Client: What are we starting from?

Consultant: The target is the bacterial endoribonuclease YoeB: MGYKLKFSKYALKDAKRLEECGLDKKAKEILKILKENPYQNPPPYEKLKGNLRGKLSRRINIQHRIIYEVLDEEKIVKIYRMWTHYK

The binder is an antibody Fv: VH: QVQLVQSGAEVKKPGSSVKVSCKASGGSFGLYLHSWVRQAPGQGLEWMGGIIPLLGYENYAQKFQGRVTITADESTSTAYMELSSLRSEDTAVYYCARINVPKDDFSIDVWGKGTTVTVSS VL: QSVLTQPPSVSAAPGQKVTISCSGSSSDIDGDDVSWYQQLPGTAPKLLIYDDYTRASGIPDRFSGSKSGTSATLGITGLQTGDEADYYCGTLDLDDVTAFVFGGGTKLTVL

Predicted structure:
Amino acid sequence: MGYKLKFSKYALKDAKRLEECGLDKKAKEILKILKENPYQNPPPYEKLKGNLRGKLSRRINIQHRIIYEVLDEEKIVKIYRMWTHYK
Amino acid sequence: QVQLVQSGAEVKKPGSSVKVSCKASGGSFGLYLHSWVRQAPGQGLEWMGGIIPLLGYENYAQKFQGRVTITADESTSTAYMELSSLRSEDTAVYYCARINVPKDDFSIDVWGKGTTVTVSS
Amino acid sequence: QSVLTQPPSVSAAPGQKVTISCSGSSSDIDGDDVSWYQQLPGTAPKLLIYDDYTRASGIPDRFSGSKSGTSATLGITGLQTGDEADYYCGTLDLDDVTAFVFGGGTKLTVL
């Protein structure tokens, strides 16, 4: 029941920023959840709207989120960003 | 200066497994893509797979999927590659190599010196 | 499935210029950053060029990189006998199952 993570170039840059800000441990915990079950609740996730329709988000902190898409047939979770804030 | 120090040469029988270590010294560990590249005698370079320890990211080239396992230990700054069900064709030099994710240029900036694995029947 | 194609060998006399090409078989690697590696006989490879055209630390300016479309080129001017080696291009492919891809390699002979 495991998923493979794939990272955009932007998400890899975001990981560097998260490490610099001391948020890397929290991001790693969320990424581990995504590898095991991207639909796990709790912790909660949100479905995004507008130009991010079809993508999901999970909070790292009050400001930053991990934005991802689940490709269920392929068993892949695509990580698009980890530095941006979305409602 | 960053160095990648690999474990010593191995002689193995067909059907067995080999596990090669690669200790990174003198630098950051967790955000690099720690990769394994092999080179059979007289042949070119083949990327086998890699791991970004901080992100829990791992990926394998299709040719090695199912036979290779790449792991990392952040506490010792060491990456490992295990290749199972060895065949004579797996006789090669195995390099650890690190892909420069932190600088966003995605090149291999540091190479280990290589570990020779000989599979003889 | 990405493939990087290089000529198997090139040769030239000392002092001359050579170029080594690297072409992709798939448009999905368009815009990928290209890197170049030198492998001297009996040694591990080392980075020459990254980000298409940027020289690694300590690499003389006789080595240059360029890219146009899905084709990249390594240039070596003022060829020296110590430049005799195998040369590989490589890219990080984030769209497919393969994270990093090497070209087949080019043997440079200095005559």

Numbering runs sequentially along each chain. Binder residues carry HC or LC, for heavy or light chain; the rest are the target's. All structures and binding outcomes here are computed, and none has been measured.

Client: How does it sit?

Consultant: The heavy chain dominates. In CDR-H2, HC Leu55 and HC Tyr57 cover a hydrophobic patch of Leu5, Phe7, Ala15 and Leu31. CDR-H1 and CDR-H3 lie along the helix from Lys9 to Glu19, while acidic binder residues pair with target lysines.

Client: Should I expect HC Gly30→Lys with HC Val101→Leu to leave binding intact, or change it?

Consultant: Change it, for the better, in the prediction. HC Lys30 gives CDR-H1 a new salt bridge to Asp24 and rests against Glu19, plausibly suiting this acidic spot. HC Leu101 only grazes Leu12, where valine packed. Both swaps enter the baseline.

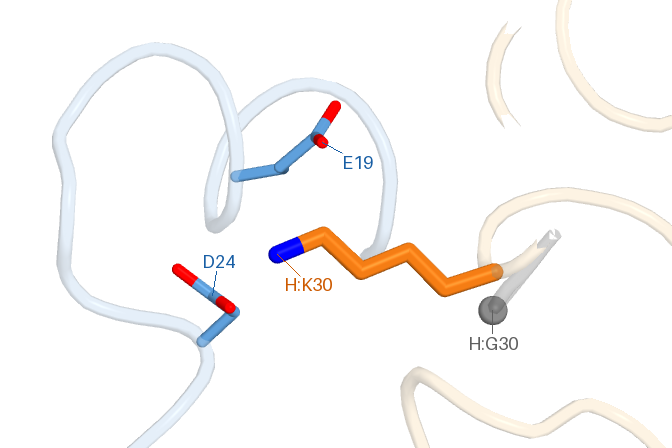
HC Gly30→Lys near Glu19 and Asp24, with the old side chain gray, the new orange and target residues blue. Dashes in these pictures mark polar contacts in a single prediction; only those that persist from model to model count as bonds in the text.

Client: How would HC Ile52→Tyr, HC Pro102→Ser and LC Leu92→Ile change engagement?

Consultant: They leave predicted engagement about unchanged. HC Tyr52 and LC Ile92 fit closer against Leu12 and Lys9, but the HC 102 backbone hydrogen bond to Lys16 goes, as does framework HC Glu74's bridge to Lys28. These may cancel, and the baseline stays.

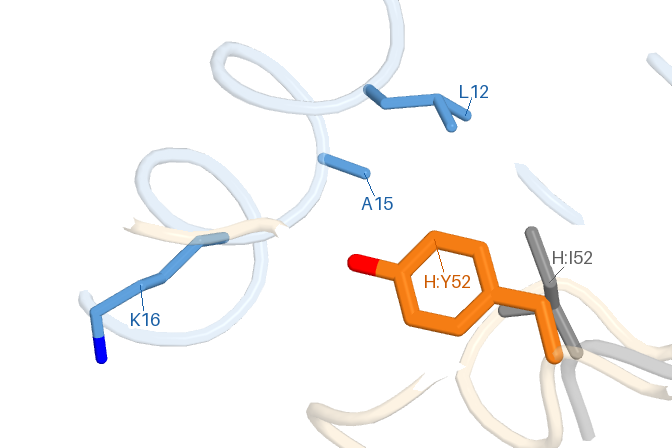
HC Ile52→Tyr beside Leu12, Ala15 and Lys16.

Client: How does binding shift with HC Leu55→Thr, HC Asn59→Ile and LC Gly31→Asn?

Consultant: Predicted binding shifts sharply downward, with no reliable pose to inspect. Small, polar threonine probably cannot replace leucine against Phe7, Ala15 and Leu31, and isoleucine cannot make asparagine's hydrogen bond to Lys4.

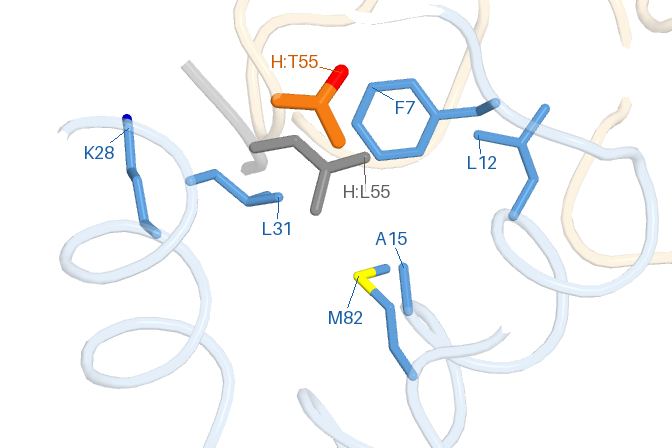
HC Leu55→Thr with Phe7, Ala15 and Leu31.

Client: Is the candidate with HC Leu31→Ala, HC Leu54→Ala and HC Pro102→Ser a downgrade?

Consultant: No, a predicted upgrade, and all three join the baseline. HC Ala31 still meets Lys16 and Glu19, while HC Ala54 largely withdraws from the target. HC Ser102 trades a backbone hydrogen bond for packing on Lys16, which now bonds to HC Ser28, and HC Leu55 reaches Met82. Less greasy bulk beside charged residues may help.

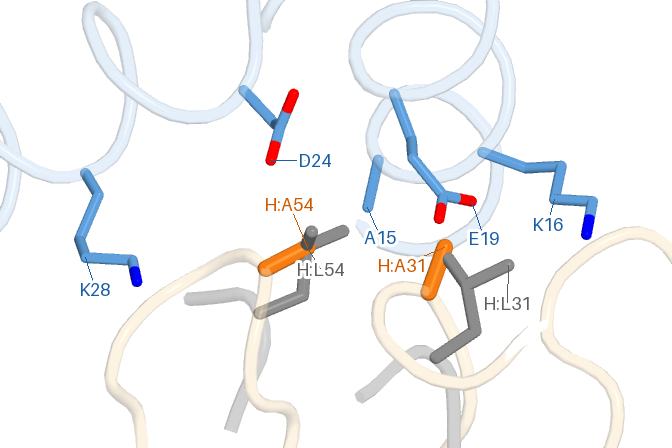
HC Leu31→Ala and HC Leu54→Ala near Lys16, Glu19 and Asp24.

Client: Are HC Gly56→Asp, HC Tyr57→His and HC Asp105→Ser a gain or a loss?

Consultant: Seemingly a loss, as modelled. HC Asp56 keeps the backbone bond to Lys35 and adds contact with Lys28. Histidine still meets Leu5 and Phe7 but lacks the hydrogen bond tyrosine makes to Leu5's backbone. HC 105 stays clear of the target either way.

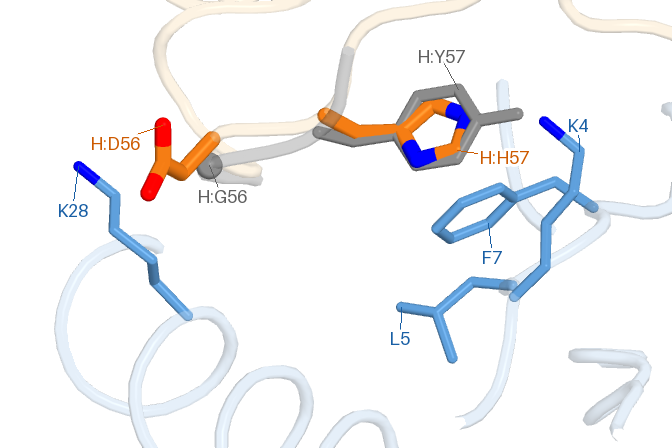
HC Tyr57→His and HC Gly56→Asp near Leu5, Phe7 and Lys28.

Client: Would HC Ile52→Val, HC Ala54→Val and LC Asp32→Leu leave binding intact?

Consultant: They change it for the worse, by prediction. HC Val52 loses a faint touch on Leu12, and HC Val54 puts hydrophobic bulk against Glu19 and Asp24, perhaps a poor match. LC Leu32 gives up a salt bridge to Lys9, though LC Asp33 takes it over.

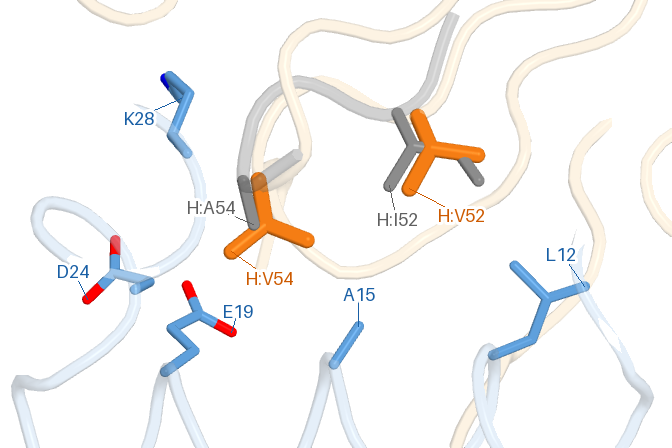
HC Ala54→Val and HC Ile52→Val near Leu12, Glu19 and Asp24.

Client: What do HC Lys30→His, HC Ala31→Ile and HC Tyr57→Phe do to engagement?

Consultant: They greatly weaken predicted engagement. The Asp24 salt bridge becomes a hydrogen bond, HC Ile31 extends to Ala15, and HC Ser28 lets go of Lys16, possibly through crowding. HC Phe57 keeps the ring contacts without the bond to Leu5. The blame cannot be apportioned.

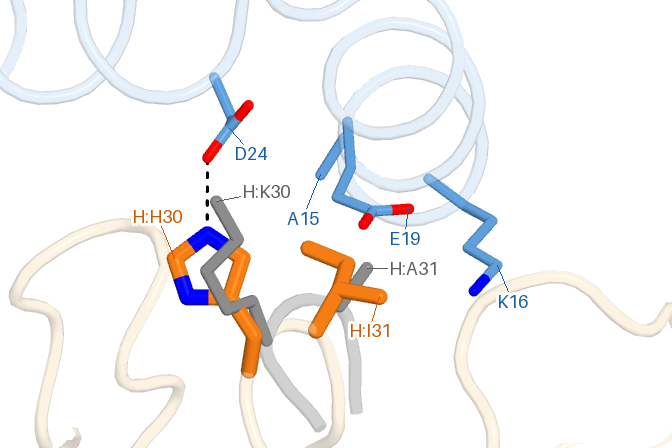
HC Ala31→Ile and HC Lys30→His near Lys16, Glu19 and Asp24.

Client: Which way does binding shift with HC Ala31→Leu, HC Ile52→Met and HC Phe106→Leu?

Consultant: Far downward, in the model. HC Met52 gains packing on Leu12, but HC Leu106 keeps only Lys9, where the broad ring also covered Leu12 and Lys13. HC Leu31 touches what alanine did, and the bond from HC Ser28 to Lys16 again disappears.

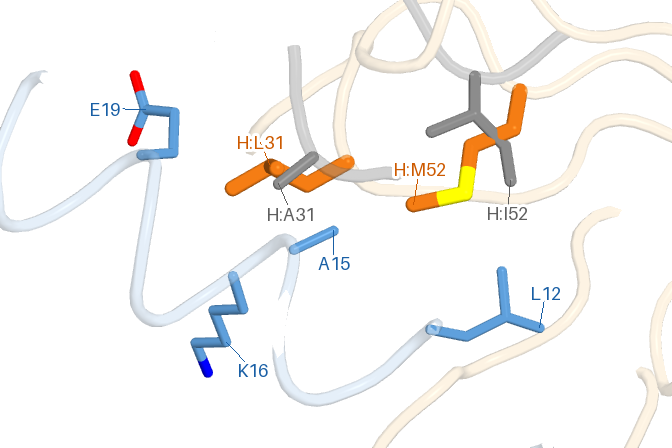
HC Ala31→Leu and HC Ile52→Met near Leu12, Lys16 and Glu19.

Client: Should just HC Gly56→Asp and HC Tyr57→His count as a downgrade?

Consultant: Yes, a predicted downgrade, so this pair costs something without the HC 105 swap. Again Lys28 contact appears and the Leu5 hydrogen bond goes. Histidine may be too polar for the patch, or the loop may need glycine's flexibility.

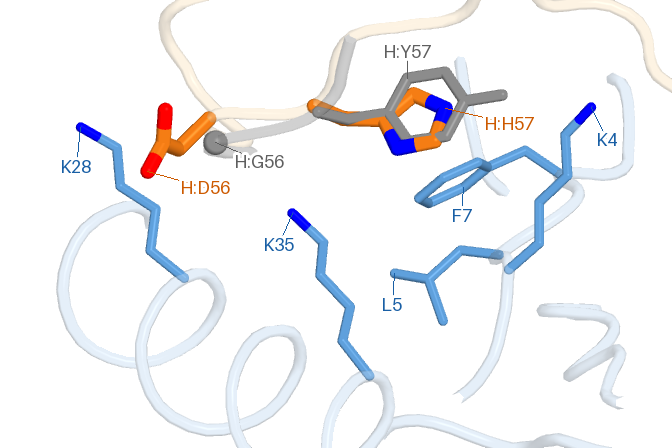
HC Tyr57→His and HC Gly56→Asp near Leu5, Phe7 and Lys35.

Client: In your view, are HC Tyr57→Phe, HC Ser102→Tyr and HC Asp104→Asn a gain or a loss?

Consultant: Seemingly a gain, as computed, and all three enter the baseline. HC Phe57 still covers Leu5 and Phe7, so the hydroxyl's bond looks dispensable. HC Tyr102 offers Lys16 a ring in place of a small side chain. HC Asn104 gives up the Lys13 salt bridge. With no new contacts, the improvement is hard to explain.

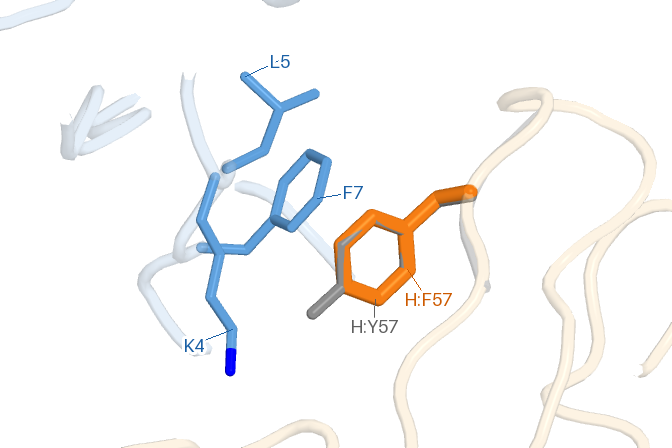
HC Tyr57→Phe beside Lys4, Leu5 and Phe7.

Client: Should I expect HC Leu55→Ile with LC Val97→Asp to change binding?

Consultant: Yes, for the worse, the prediction says. Isoleucine branches earlier and misses Met82, while HC Phe57 slips off Leu5. LC Asp97 leaves Lys9 and bridges to Lys4, but LC Asp96 loses that same bridge.

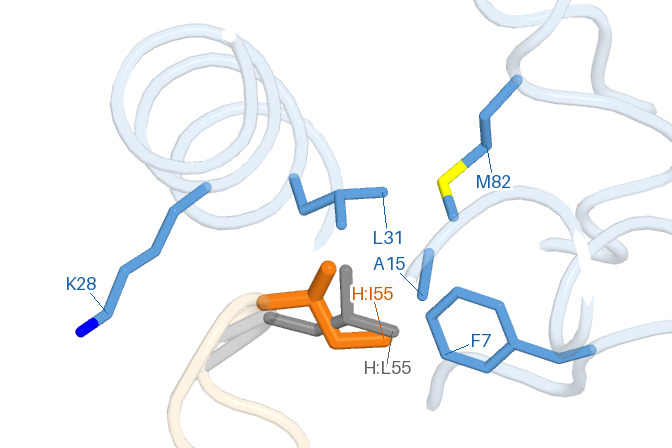
HC Leu55→Ile with Phe7, Leu31 and Met82.

Client: How would HC Phe57→Trp, HC Glu58→Pro and LC Val97→Asp affect engagement?

Consultant: They weaken it greatly, as modelled. Tryptophan keeps the packing and bonds to Leu5's backbone, but HC Gly56 loses Lys35, perhaps because proline, itself out of contact, reshapes the loop. LC Asp97 leaves Lys9 and finds no partner.

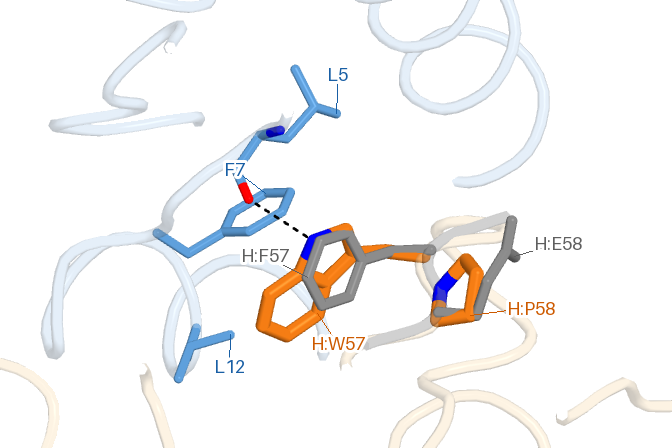
HC Phe57→Trp and HC Glu58→Pro near Leu5 and Phe7.

Client: Does binding shift with HC Phe57→Val and LC Leu92→Phe?

Consultant: It shifts steeply downward in the prediction. Valine reaches Phe7 but not Leu5, suggesting that the patch needs a ring's breadth. LC Phe92 loses leucine's light touch on Lys9, and LC Asp96 loses Lys4.

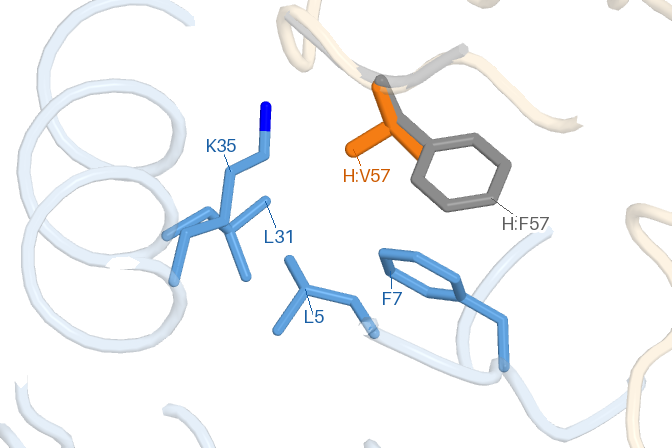
HC Phe57→Val beside Leu5 and Phe7.

Client: Is the candidate with HC Lys30→Ser, HC Ala31→Glu and HC Tyr102→Gly a downgrade?

Consultant: Yes, a large predicted downgrade, with no dependable pose. Serine cannot form the Asp24 salt bridge, glutamate would likely repel Glu19, and glycine has no side chain to lay against Lys16.

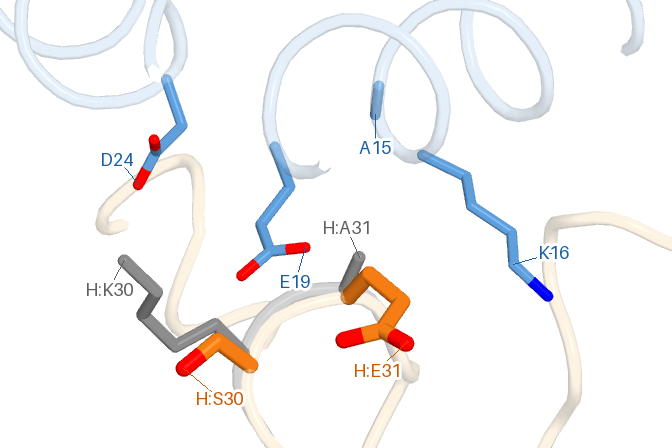
HC Ala31→Glu and HC Lys30→Ser with Lys16, Glu19 and Asp24.

Client: Gain or loss for HC Lys30→Tyr, HC Ala31→Leu and HC Phe106→Tyr?

Consultant: Seemingly a heavy loss, as computed. HC Tyr30 hydrogen-bonds to Asp24 without charge pairing. HC Leu31 reaches Ala15 while HC Leu55 loses Ala15 and Met82, hinting at crowding. HC Tyr106 keeps Lys9 but leaves Leu12 and Lys13.

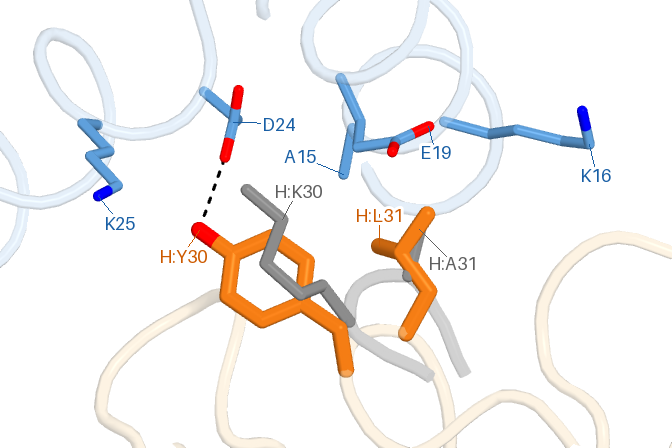
HC Ala31→Leu and HC Lys30→Tyr near Ala15, Glu19 and Asp24.

Client: Would HC Pro53→Thr, HC Tyr102→Ser and LC Asp95→Ser leave binding intact?

Consultant: They change it much for the worse, by prediction. HC 53 loses its backbone bond to Lys28, and HC Glu74 its bridge there, so proline may brace this loop. HC Ser102 still meets Lys16, and LC 95 only brushes Lys6 either way.

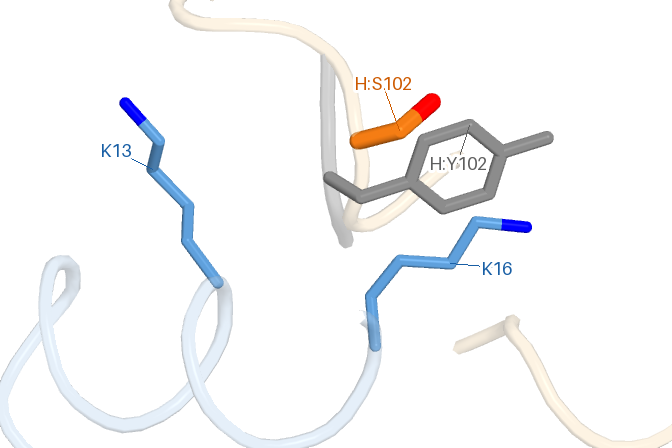
HC Tyr102→Ser beside Lys13 and Lys16.

Client: How would HC Leu101→Ala and LC Thr98→Asn change engagement?

Consultant: They sharply weaken predicted engagement. Both original residues pack against Leu12 and neither replacement does, so that hydrophobic side chain probably loses cover from both chains.

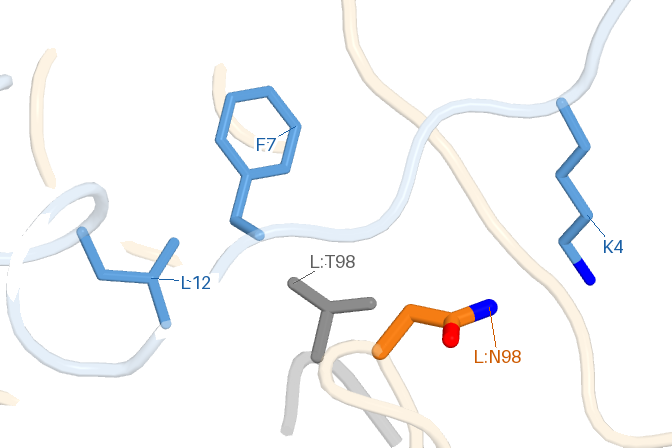
LC Thr98→Asn near Phe7 and Leu12.

Client: How does binding shift with HC Ala31→Leu, HC Gly56→Val and LC Asp32→Gly?

Consultant: Far downward, as modelled, and the pose moves. HC Val56 adds contact with Lys28, Lys32 and Lys35, and HC Leu31 with Ala15, but the CDR-H2 contacts with Leu5 and Met82 go. The added bulk may pry the loop away. LC Gly32 forfeits the Lys9 salt bridge.

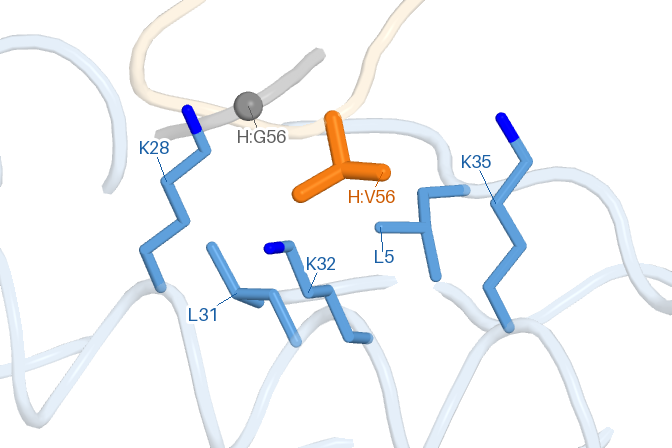
HC Gly56→Val near Lys28, Lys32 and Lys35.

Client: Which design is best overall?

Consultant: The standing baseline, predicted to bind far better than the start, with a confidently modelled interface. It carries HC Gly30→Lys, HC Leu31→Ala, HC Leu54→Ala, HC Tyr57→Phe, HC Val101→Leu, HC Pro102→Tyr and HC Asp104→Asn: VH: QVQLVQSGAEVKKPGSSVKVSCKASGGSFKAYLHSWVRQAPGQGLEWMGGIIPALGFENYAQKFQGRVTITADESTSTAYMELSSLRSEDTAVYYCARINLYKNDFSIDVWGKGTTVTVSS VL: QSVLTQPPSVSAAPGQKVTISCSGSSSDIDGDDVSWYQQLPGTAPKLLIYDDYTRASGIPDRFSGSKSGTSATLGITGLQTGDEADYYCGTLDLDDVTAFVFGGGTKLTVL

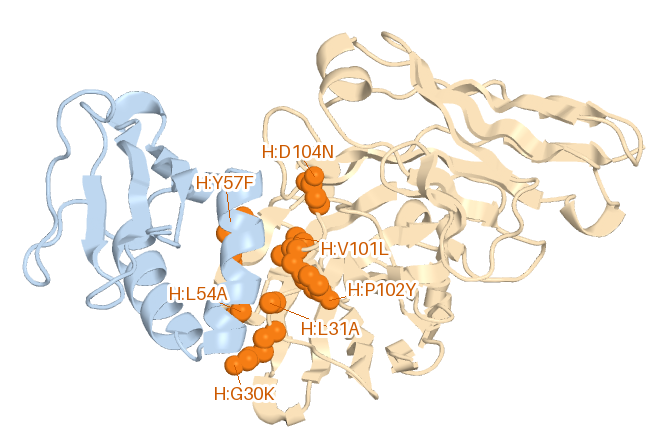
The final complex, target pale blue and binder pale orange, with side chains that differ from the start as orange spheres.

Client: So what does this target want?

Consultant: Swaps always come in groups, so individual preferences are inferences. The predictions favor hydrophobic cover: HC Leu55 and HC Phe57 on the patch around Phe7, and HC Leu101, HC Phe106 and LC Thr98 around Leu12, with HC Tyr102 against Lys16. At the rim they favor matched charges: HC Lys30 for Asp24, HC Glu74 for Lys28, LC Asp32 for Lys9 and LC Asp96 for Lys4. They favor small residues at HC 31 and HC 54, and keeping HC Pro53 and HC Gly56, whose backbones bond to Lys28 and Lys35. They disfavor shrinking the hydrophobic anchors, removing the positive charge at HC 30, and adding bulk that gains contacts locally while dislodging neighbors.